How does a small protein grip a surface where greasy and charged side chains lie side by side? This site on a bacterial toxin, possibly a single domain of it, offers strands bearing leucine, isoleucine and methionine next to glutamate and lysine. A binder has to cover the nonpolar groups without stranding the charges away from water.

The target sequence is: MTRKIRFTRNARKHKIGQTHALFVIENNEPLRMPGLLDCESKLLWIGVDDRGLELEIMGIESADEIFLIHVMPTAFIKRGRDEY

The starting design, a 63-residue minibinder, is: GPPPSMFAEFSKHEIAVFTRLALDRRDNPLVRRRFEELLETASPGVRRIIERVTREKEAEAAQ

Backbone model:
């Protein structure tokens, strides 16, 4: 049971506020993959936030902490928009 | 260039694991669409991995 979610600088790169990312995390079951270390897992969420924006979110789970390393609207992927 | 997606640094193993998970969640349209987008951009090597895993999963279901 994990309760502590931390946002890294890379996760904040696309300026998605914490409450929107947390909405997706709380309302979608993650896809869980093995991490690089035996005690870690990689978690993936794909879902629509509270404003209707579809997000993809990736985090690393270790012990009772989750470090979010990627939060991005999926629309950015399809169009190759903005390089910054 | 476009911002890198969550798949940009996946290893072959991670592609295989994601494929199995996405096939288990085919009833979720967001997961399915994201998986279809992965297929559209897959190199031939990545595509072969996805196809192999799909066949393996279908064979398991038939047992």
């Amino acid at each position: 049971m994990t309760r502590k979610i931390r946002f890294t600088r890379n996760a904040r790169k696309h300026k998605i506020g914490q409450t929107h990312a947390l909405f997706v995390i709380e309302n979608n079951e993650p896809l869980r993959m093995p991490g690089l270390l035996d005690c870690e897992s990689k978690l993936l969420w794909i879902g629509v936030d509270d404003r209707g924006l579809e997000l993809e979110i990736m985090g690393i789970e270790s012990a009772d902490e989750i470090f979010l390393i990627h939060v991005m609207p999926t629309a950015f992927i399809k169009r190759g928009r903005d390089e910054y | 260039g476009p911002p890198p997606s969550m798949f940009a640094e996946f290893s072959k193993h991670e592609i295989a694991v994601f494929t199995r998970l996405a096939l288990d969640r085919r009833d979720n349209p967001l997961v399915r669409r994201r998986f279809e987008e992965l297929l559209e951009t897959a190199s031939p090597g990545v595509r072969r991995i996805i196809e192999r895993v799909t066949r393996e999963k279908e064979a398991e279901a038939a047992q």

All structures and binding effects here are a prediction model's presumably sensible guesses, not measurements. Each mutant makes replacements in the working design, the best binder so far.

## Mutant 1: Two charged residues

Binder Glu14 forms a salt bridge with target Lys42 and touches target Met33, while binder Arg25 rests on target Leu31. What does Glu14→Arg + Arg25→Asn do?

Result: Predicted binding is greatly reduced, and no reliable complex emerges. Arginine facing lysine probably turns attraction into repulsion, though the replacement at 25 may contribute.

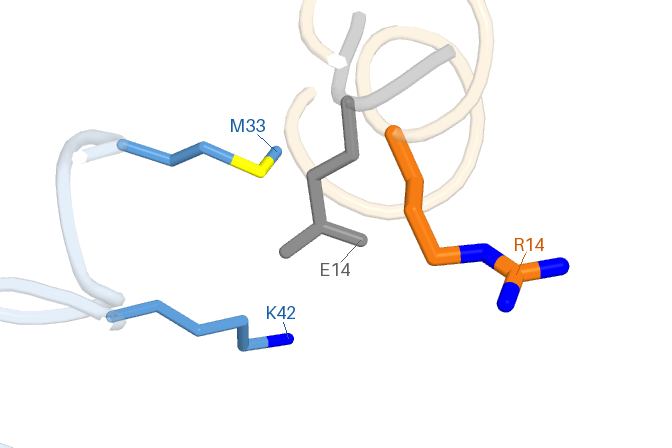
Glu14→Arg is overlaid on the earlier pose near target Met33 and Lys42, with the old side chain gray, the new one orange and target residues blue. Each close-up shows one of several predicted models, with close polar atoms joined by dashes; only those that persist from model to model count as bonds in the text.

## Mutant 2: Positions 1, 17 and 25

Binder Gly1 has no steady partner, Val17 touches target Met33, and binder Arg25 meets target Leu31. How does Gly1→Lys + Val17→Met + Arg25→Leu fare?

Result: It is strongly disfavored by the calculation, which cannot place the binder with confidence. Both mutants so far remove Arg25, hinting that it matters, but neither isolates it.

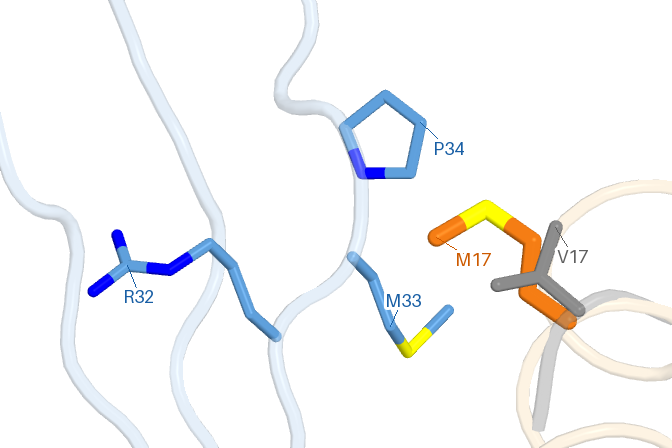
Val17→Met is overlaid on the earlier pose beside target Arg32, Met33 and Pro34.

## Mutant 3: A ring at 6

Binder Met6 lies against target Leu44, Ile46, Glu56, Met58 and His70, and its backbone hydrogen-bonds to that glutamate. What follows from Met6→Phe?

Result: Computed binding goes down sharply, leaving the binder's position uncertain. A rigid ring probably cannot follow contours that flexible methionine fits.

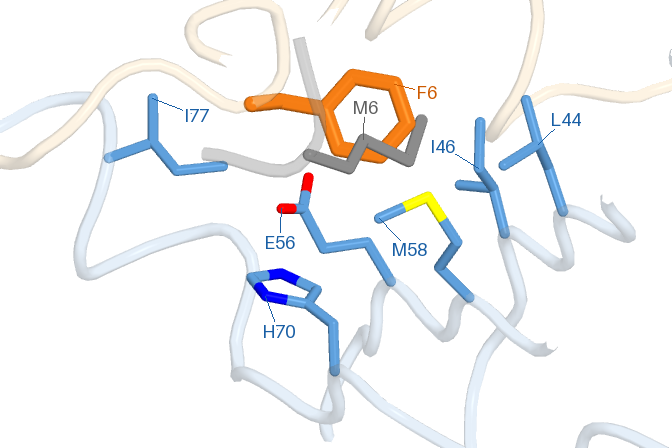
Met6→Phe is overlaid on the earlier pose among target Leu44, Ile46, Glu56, Met58 and His70.

## Mutant 4: An acid at 6

Glutamate is unbranched and closer to methionine in shape. Among those same neighbors, how does Met6→Glu behave?

Result: The predicted effect is strongly negative, with no dependable bound arrangement. The likely cost is burying a charge among nonpolar groups, close to the like charge of target Glu56.

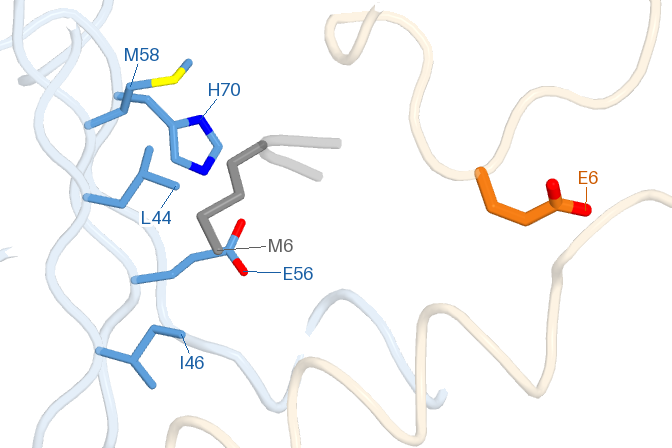
Met6→Glu is overlaid on the earlier pose among target Leu44, Ile46 and Glu56.

## Mutant 5: Charge reversal at 12

Binder Lys12, in the first helix, makes no lasting contact with the target. What should we expect from Lys12→Asp?

Result: Predicted binding is improved, and Asp12 enters the working design. It has no steady partner either, but contacts shift elsewhere. Binder His13 now hydrogen-bonds to the backbone of target Pro34 and touches target Leu36, and binder Leu21 reaches target Met33. Binder Met6, Phe10 and Glu37 lose their packing against target Met58, Leu44 and Lys78, respectively. The helix may settle differently, though the contacts do not show why.

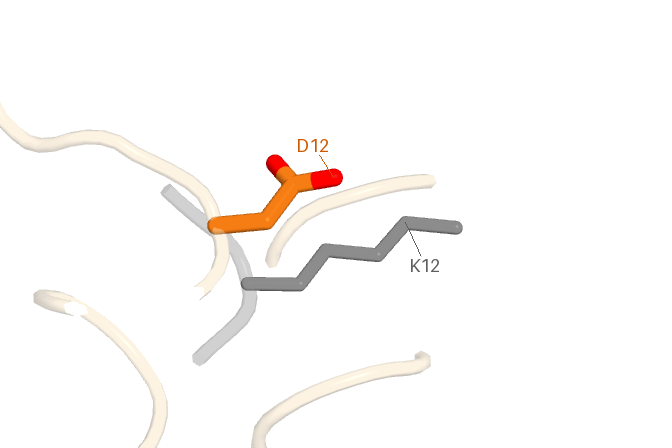
Lys12→Asp is shown with no target residue near enough to draw.

## Mutant 6: Position 6 in a new setting

Binder Met6 now touches target Leu44, Glu56 and His70, keeping its backbone hydrogen bond. What does Met6→Phe do here?

Result: It is expected to reduce affinity greatly, and again no trustworthy complex forms. The shifted interface apparently still cannot accommodate the ring.

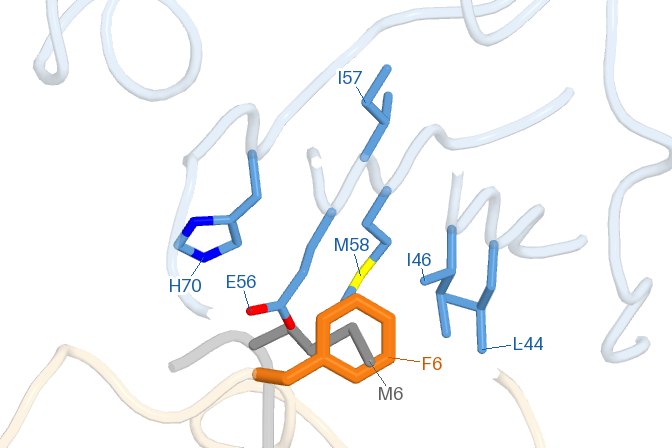
Met6→Phe appears among target Leu44, Ile46, Glu56, Met58 and His70.

## Mutant 7: A hydroxyl at 31

Binder Val31, in the second helix, sits against target Leu31. How does Val31→Thr, which swaps a methyl for a hydroxyl, turn out?

Result: Computed binding falls steeply, and the binder has no settled placement. Since the shapes are so similar, polarity is the likely cause: leucine's side chain offers a hydroxyl no hydrogen bond in exchange for lost water.

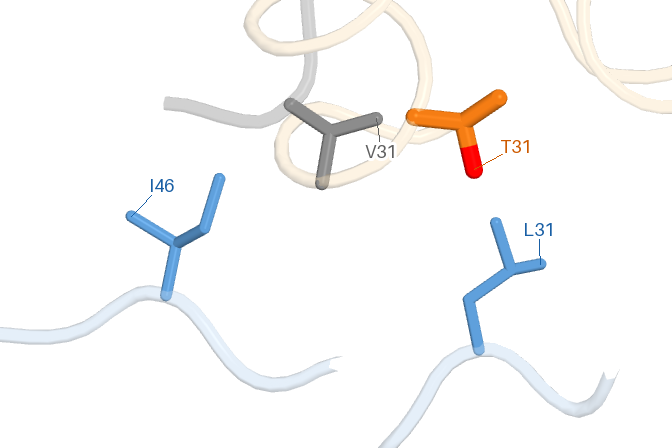
Val31→Thr appears beside target Leu31 and Ile46.

## Mutant 8: Loop neighbors

Binder Ser5 touches target Ile77, while binder Met6 lies on target Leu44, Glu56 and His70. What happens with Ser5→Gly + Met6→Phe?

Result: The calculation strongly disfavors the pair and finds no convincing pose. Extra backbone freedom next door does not appear to make room for phenylalanine.

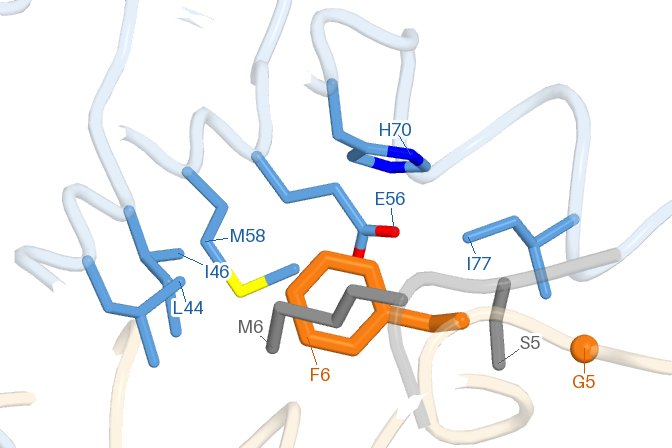
Ser5→Gly + Met6→Phe is overlaid on the earlier pose near target Leu44, Glu56, His70 and Ile77.

## Mutant 9: Positions 6 and 34

Target Glu56 accepts a backbone hydrogen bond from binder Met6 and pairs with binder Arg34, which also touches target Ile46 and Ile77. What comes of Met6→Arg + Arg34→Ile?

Result: Predicted binding is much reduced, and the new contacts cannot be assigned reliably. Isoleucine cannot keep the salt bridge, and arginine brings charge to a largely nonpolar spot. Either could be responsible.

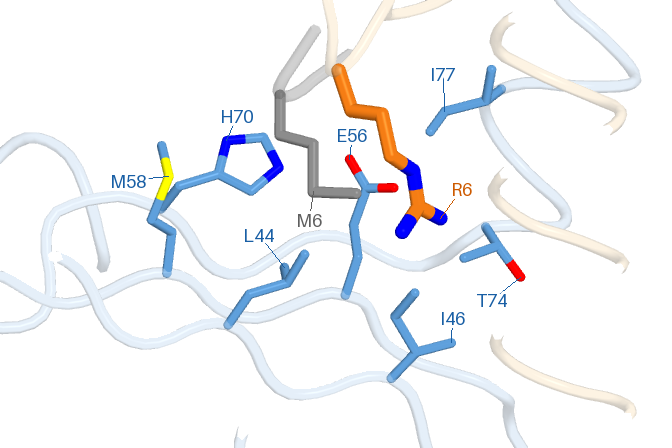
Met6→Arg is overlaid on the earlier pose among target Leu44, Ile46, Glu56 and His70.

## Mutant 10: Positions 9, 10 and 17

Binder Glu9 has no steady partner. Binder Phe10 covers target Met33 and Met58, and binder Val17 also touches that Met33. How does Glu9→Tyr + Phe10→Leu + Val17→Ile fare?

Result: Computed binding goes up, and all three replacements are kept. Tyr9 hydrogen-bonds to target Asn10 and lies against target Met58, Ile69 and His70. Binder Leu10 retains both methionine contacts, and binder Ile17 adds target Pro34. Meanwhile, binder Met6 loses target His70, and binder Leu21 loses target Met33. Tyrosine plausibly suits this mixed patch by offering both a ring and a hydroxyl, but its share cannot be separated from the others.

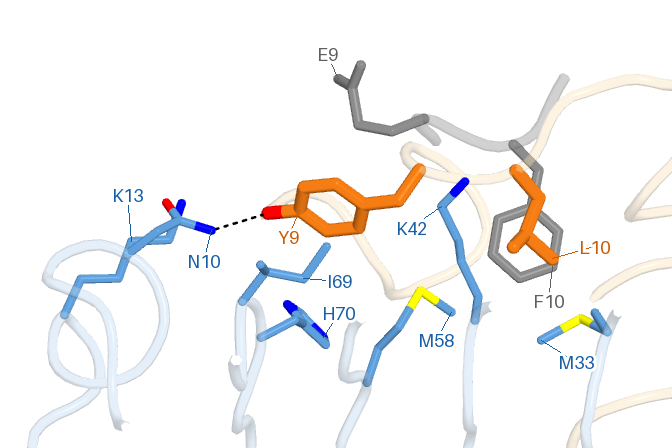
Glu9→Tyr + Phe10→Leu appears with target Asn10, Met33, Met58, Ile69 and His70.

## Mutant 11: Two glycines

Binder Pro3 rests on target His14, Met72 and Phe76, while binder Ser5 now only grazes target Glu56, His70 and Met72. What does Pro3→Gly + Ser5→Gly do?

Result: The pair is favored by the calculation and joins the working design. Gly3 makes backbone-to-backbone hydrogen bonds with target Phe76 and Lys78, while binder Gly5 stays in light contact. Glycine has the amide hydrogen that proline lacks, and both glycines may help the chain bend toward the target's backbone.

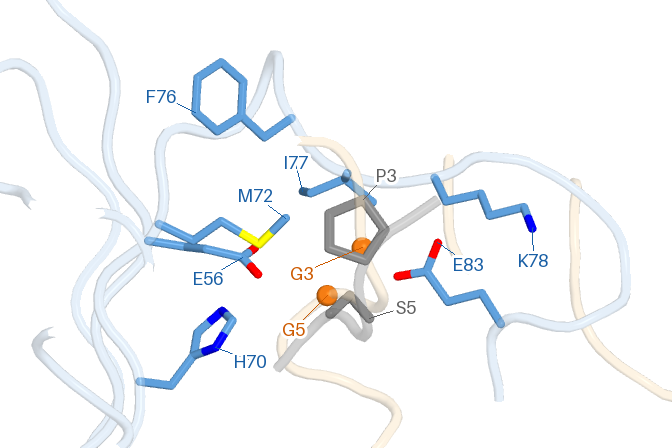
Pro3→Gly + Ser5→Gly appears near target Met72, Phe76, Ile77 and Lys78.

## Mutant 12: Two methionines

Binder Pro2 brushes target Phe76, and binder Val46, in the third helix, contacts target Tyr84. What is the effect of Pro2→Met + Val46→Met?

Result: The predicted effect is strongly negative. Met2 settles against target Phe76, but binder Met46 has no steady partner, and binder Leu30 loses target Glu54. Compact valine may fit against the tyrosine in a way that the longer chain cannot, although neither replacement is tested alone.

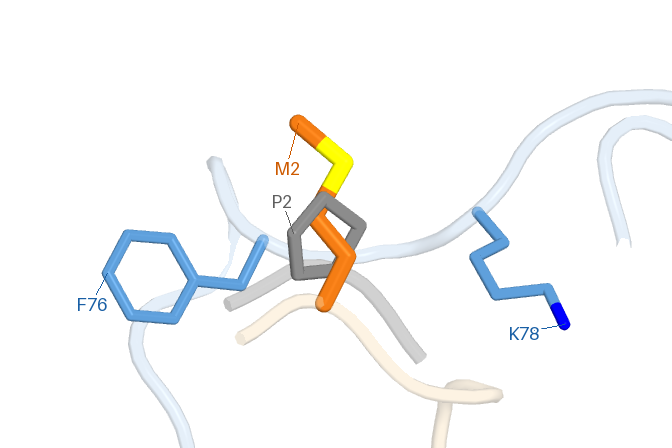
Pro2→Met appears beside target Phe76 and Lys78.

## Mutant 13: Positions 17, 25 and 30

Binder Ile17 touches target Met33 and Pro34. Binder Arg25 pairs with target Glu29 and rests on target Leu31, and binder Leu30 covers target Ile46, Gly47 and Glu54. Where does Ile17→Met + Arg25→Tyr + Leu30→Val lead?

Result: Computed binding drops a long way, with no credible complex. Tyrosine cannot preserve the salt bridge, and valine has less reach than leucine, so several losses may add up.

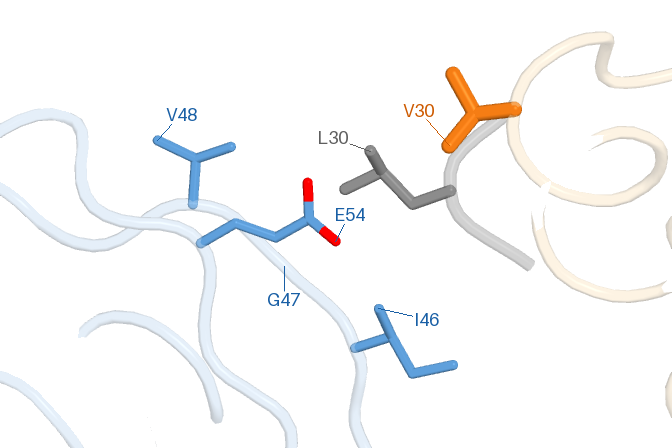
Leu30→Val is overlaid on the earlier pose near target Ile46, Gly47, Val48 and Glu54.

## Mutant 14: Positions 13 and 34

Binder His13 bonds to the backbone of target Pro34 and touches target Leu36. Binder Arg34 pairs with target Glu56 and lies along target Ile46 and Ile77. How does His13→Arg + Arg34→Phe compare?

Result: It is expected to reduce affinity greatly. Arg13 merely skims target Gly35. Binder Phe34 meets target Leu31, Leu44, Trp45 and Ile46, and binder Met6 gains contacts, while binder Leu30 and Val31 lose some. The added nonpolar packing apparently cannot repay the lost hydrogen bond and salt bridge.

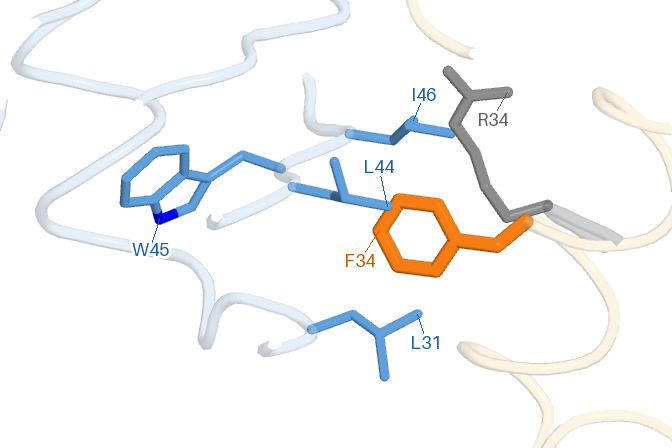
Arg34→Phe appears with target Leu31, Leu44, Trp45 and Ile46, the old binder overlaid on the new pose.

## Mutant 15: Positions 10 and 13

Binder Leu10 contacts target Met33 and Met58, and binder His13 holds the target loop at Pro34 and Leu36. What about Leu10→Trp + His13→Met?

Result: Predicted binding is sharply reduced, and the bound geometry becomes uncertain. Tryptophan may be too bulky where leucine and phenylalanine both fit, and methionine's side chain cannot donate histidine's hydrogen bond.

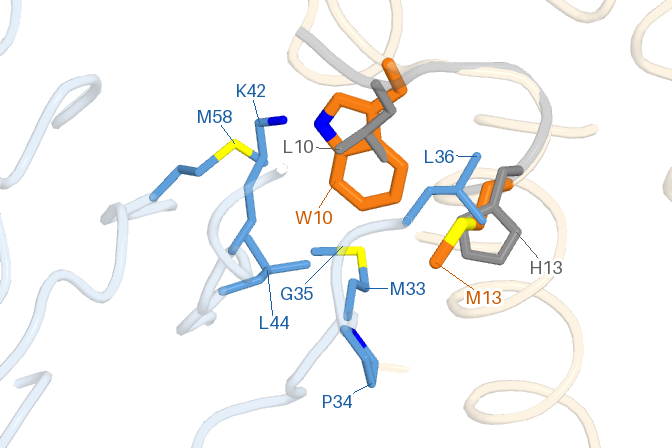
Leu10→Trp + His13→Met is overlaid on the earlier pose near target Met33, Pro34, Leu36 and Met58.

## Mutant 16: Positions 1 and 33

Binder Gly1 lightly touches target His14, Met72 and Phe76, and binder Arg33, in the second helix, forms a salt bridge with target Glu54. What does Gly1→Ala + Arg33→Pro bring?

Result: The pair is disfavored by the calculation. Ala1 only grazes target Phe76, and binder Pro33 has no steady contact. The missing salt bridge is a likely cause, and proline may also strain the helix.

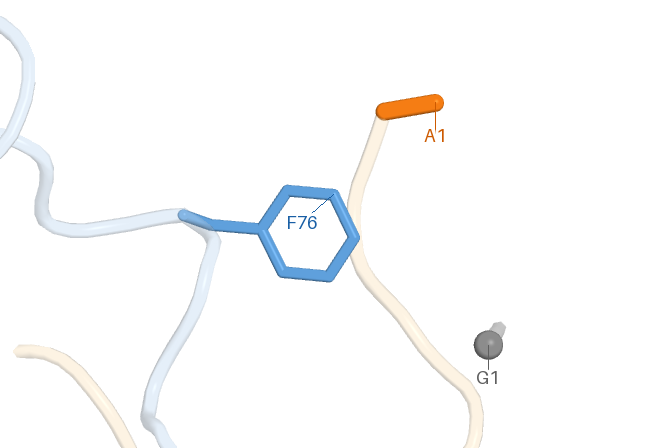
Gly1→Ala appears beside target Phe76, the old binder overlaid on the new pose.

## What does this target want?

The best design is mutant 11, carrying Pro3→Gly + Ser5→Gly + Glu9→Tyr + Phe10→Leu + Lys12→Asp + Val17→Ile. Its predicted binding is greatly improved over the start, and its interface is modelled with confidence.

Its sequence is: GPGPGMFAYLSDHEIAIFTRLALDRRDNPLVRRRFEELLETASPGVRRIIERVTREKEAEAAQ

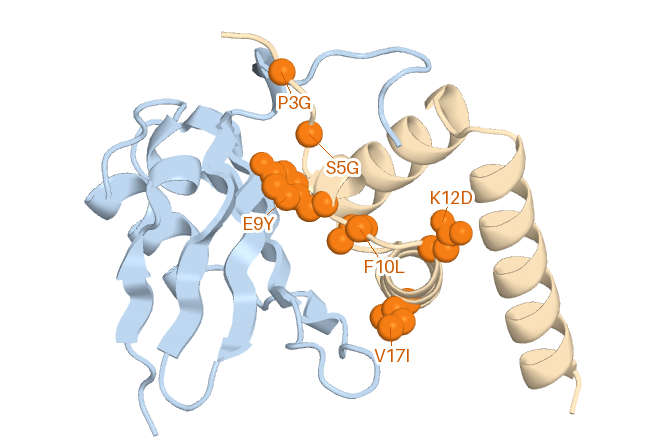
The final complex shows the target in pale blue and the binder in pale orange, with side chains changed from the start as orange spheres.

The predictions favor a closely fitted nonpolar center. Binder Met6, Leu10, Ile17, Phe18, Leu21, Leu30 and Val31 cover the target's Leu31, Met33, Leu44, Ile46 and Met58, while binder Phe7, Ile15 and Val46 meet target Tyr84. The most direct evidence supports flexible, uncharged methionine at 6 and nonpolar valine at 31, along with aspartate over lysine at 12, outside the contact surface.

Around that center, they favor matched polar groups. Binder Glu14, Arg25, Arg33 and Arg34 pair with target Lys42, Glu29, Glu54 and Glu56, respectively, and binder Tyr9, His13 and the Gly3 backbone supply hydrogen bonds. These preferences are less certain because they come from combined replacements.

The predictions argue against phenylalanine or a charge at binder position 6, a hydroxyl at 31, and trading salt bridges or hydrogen bonds for more nonpolar bulk.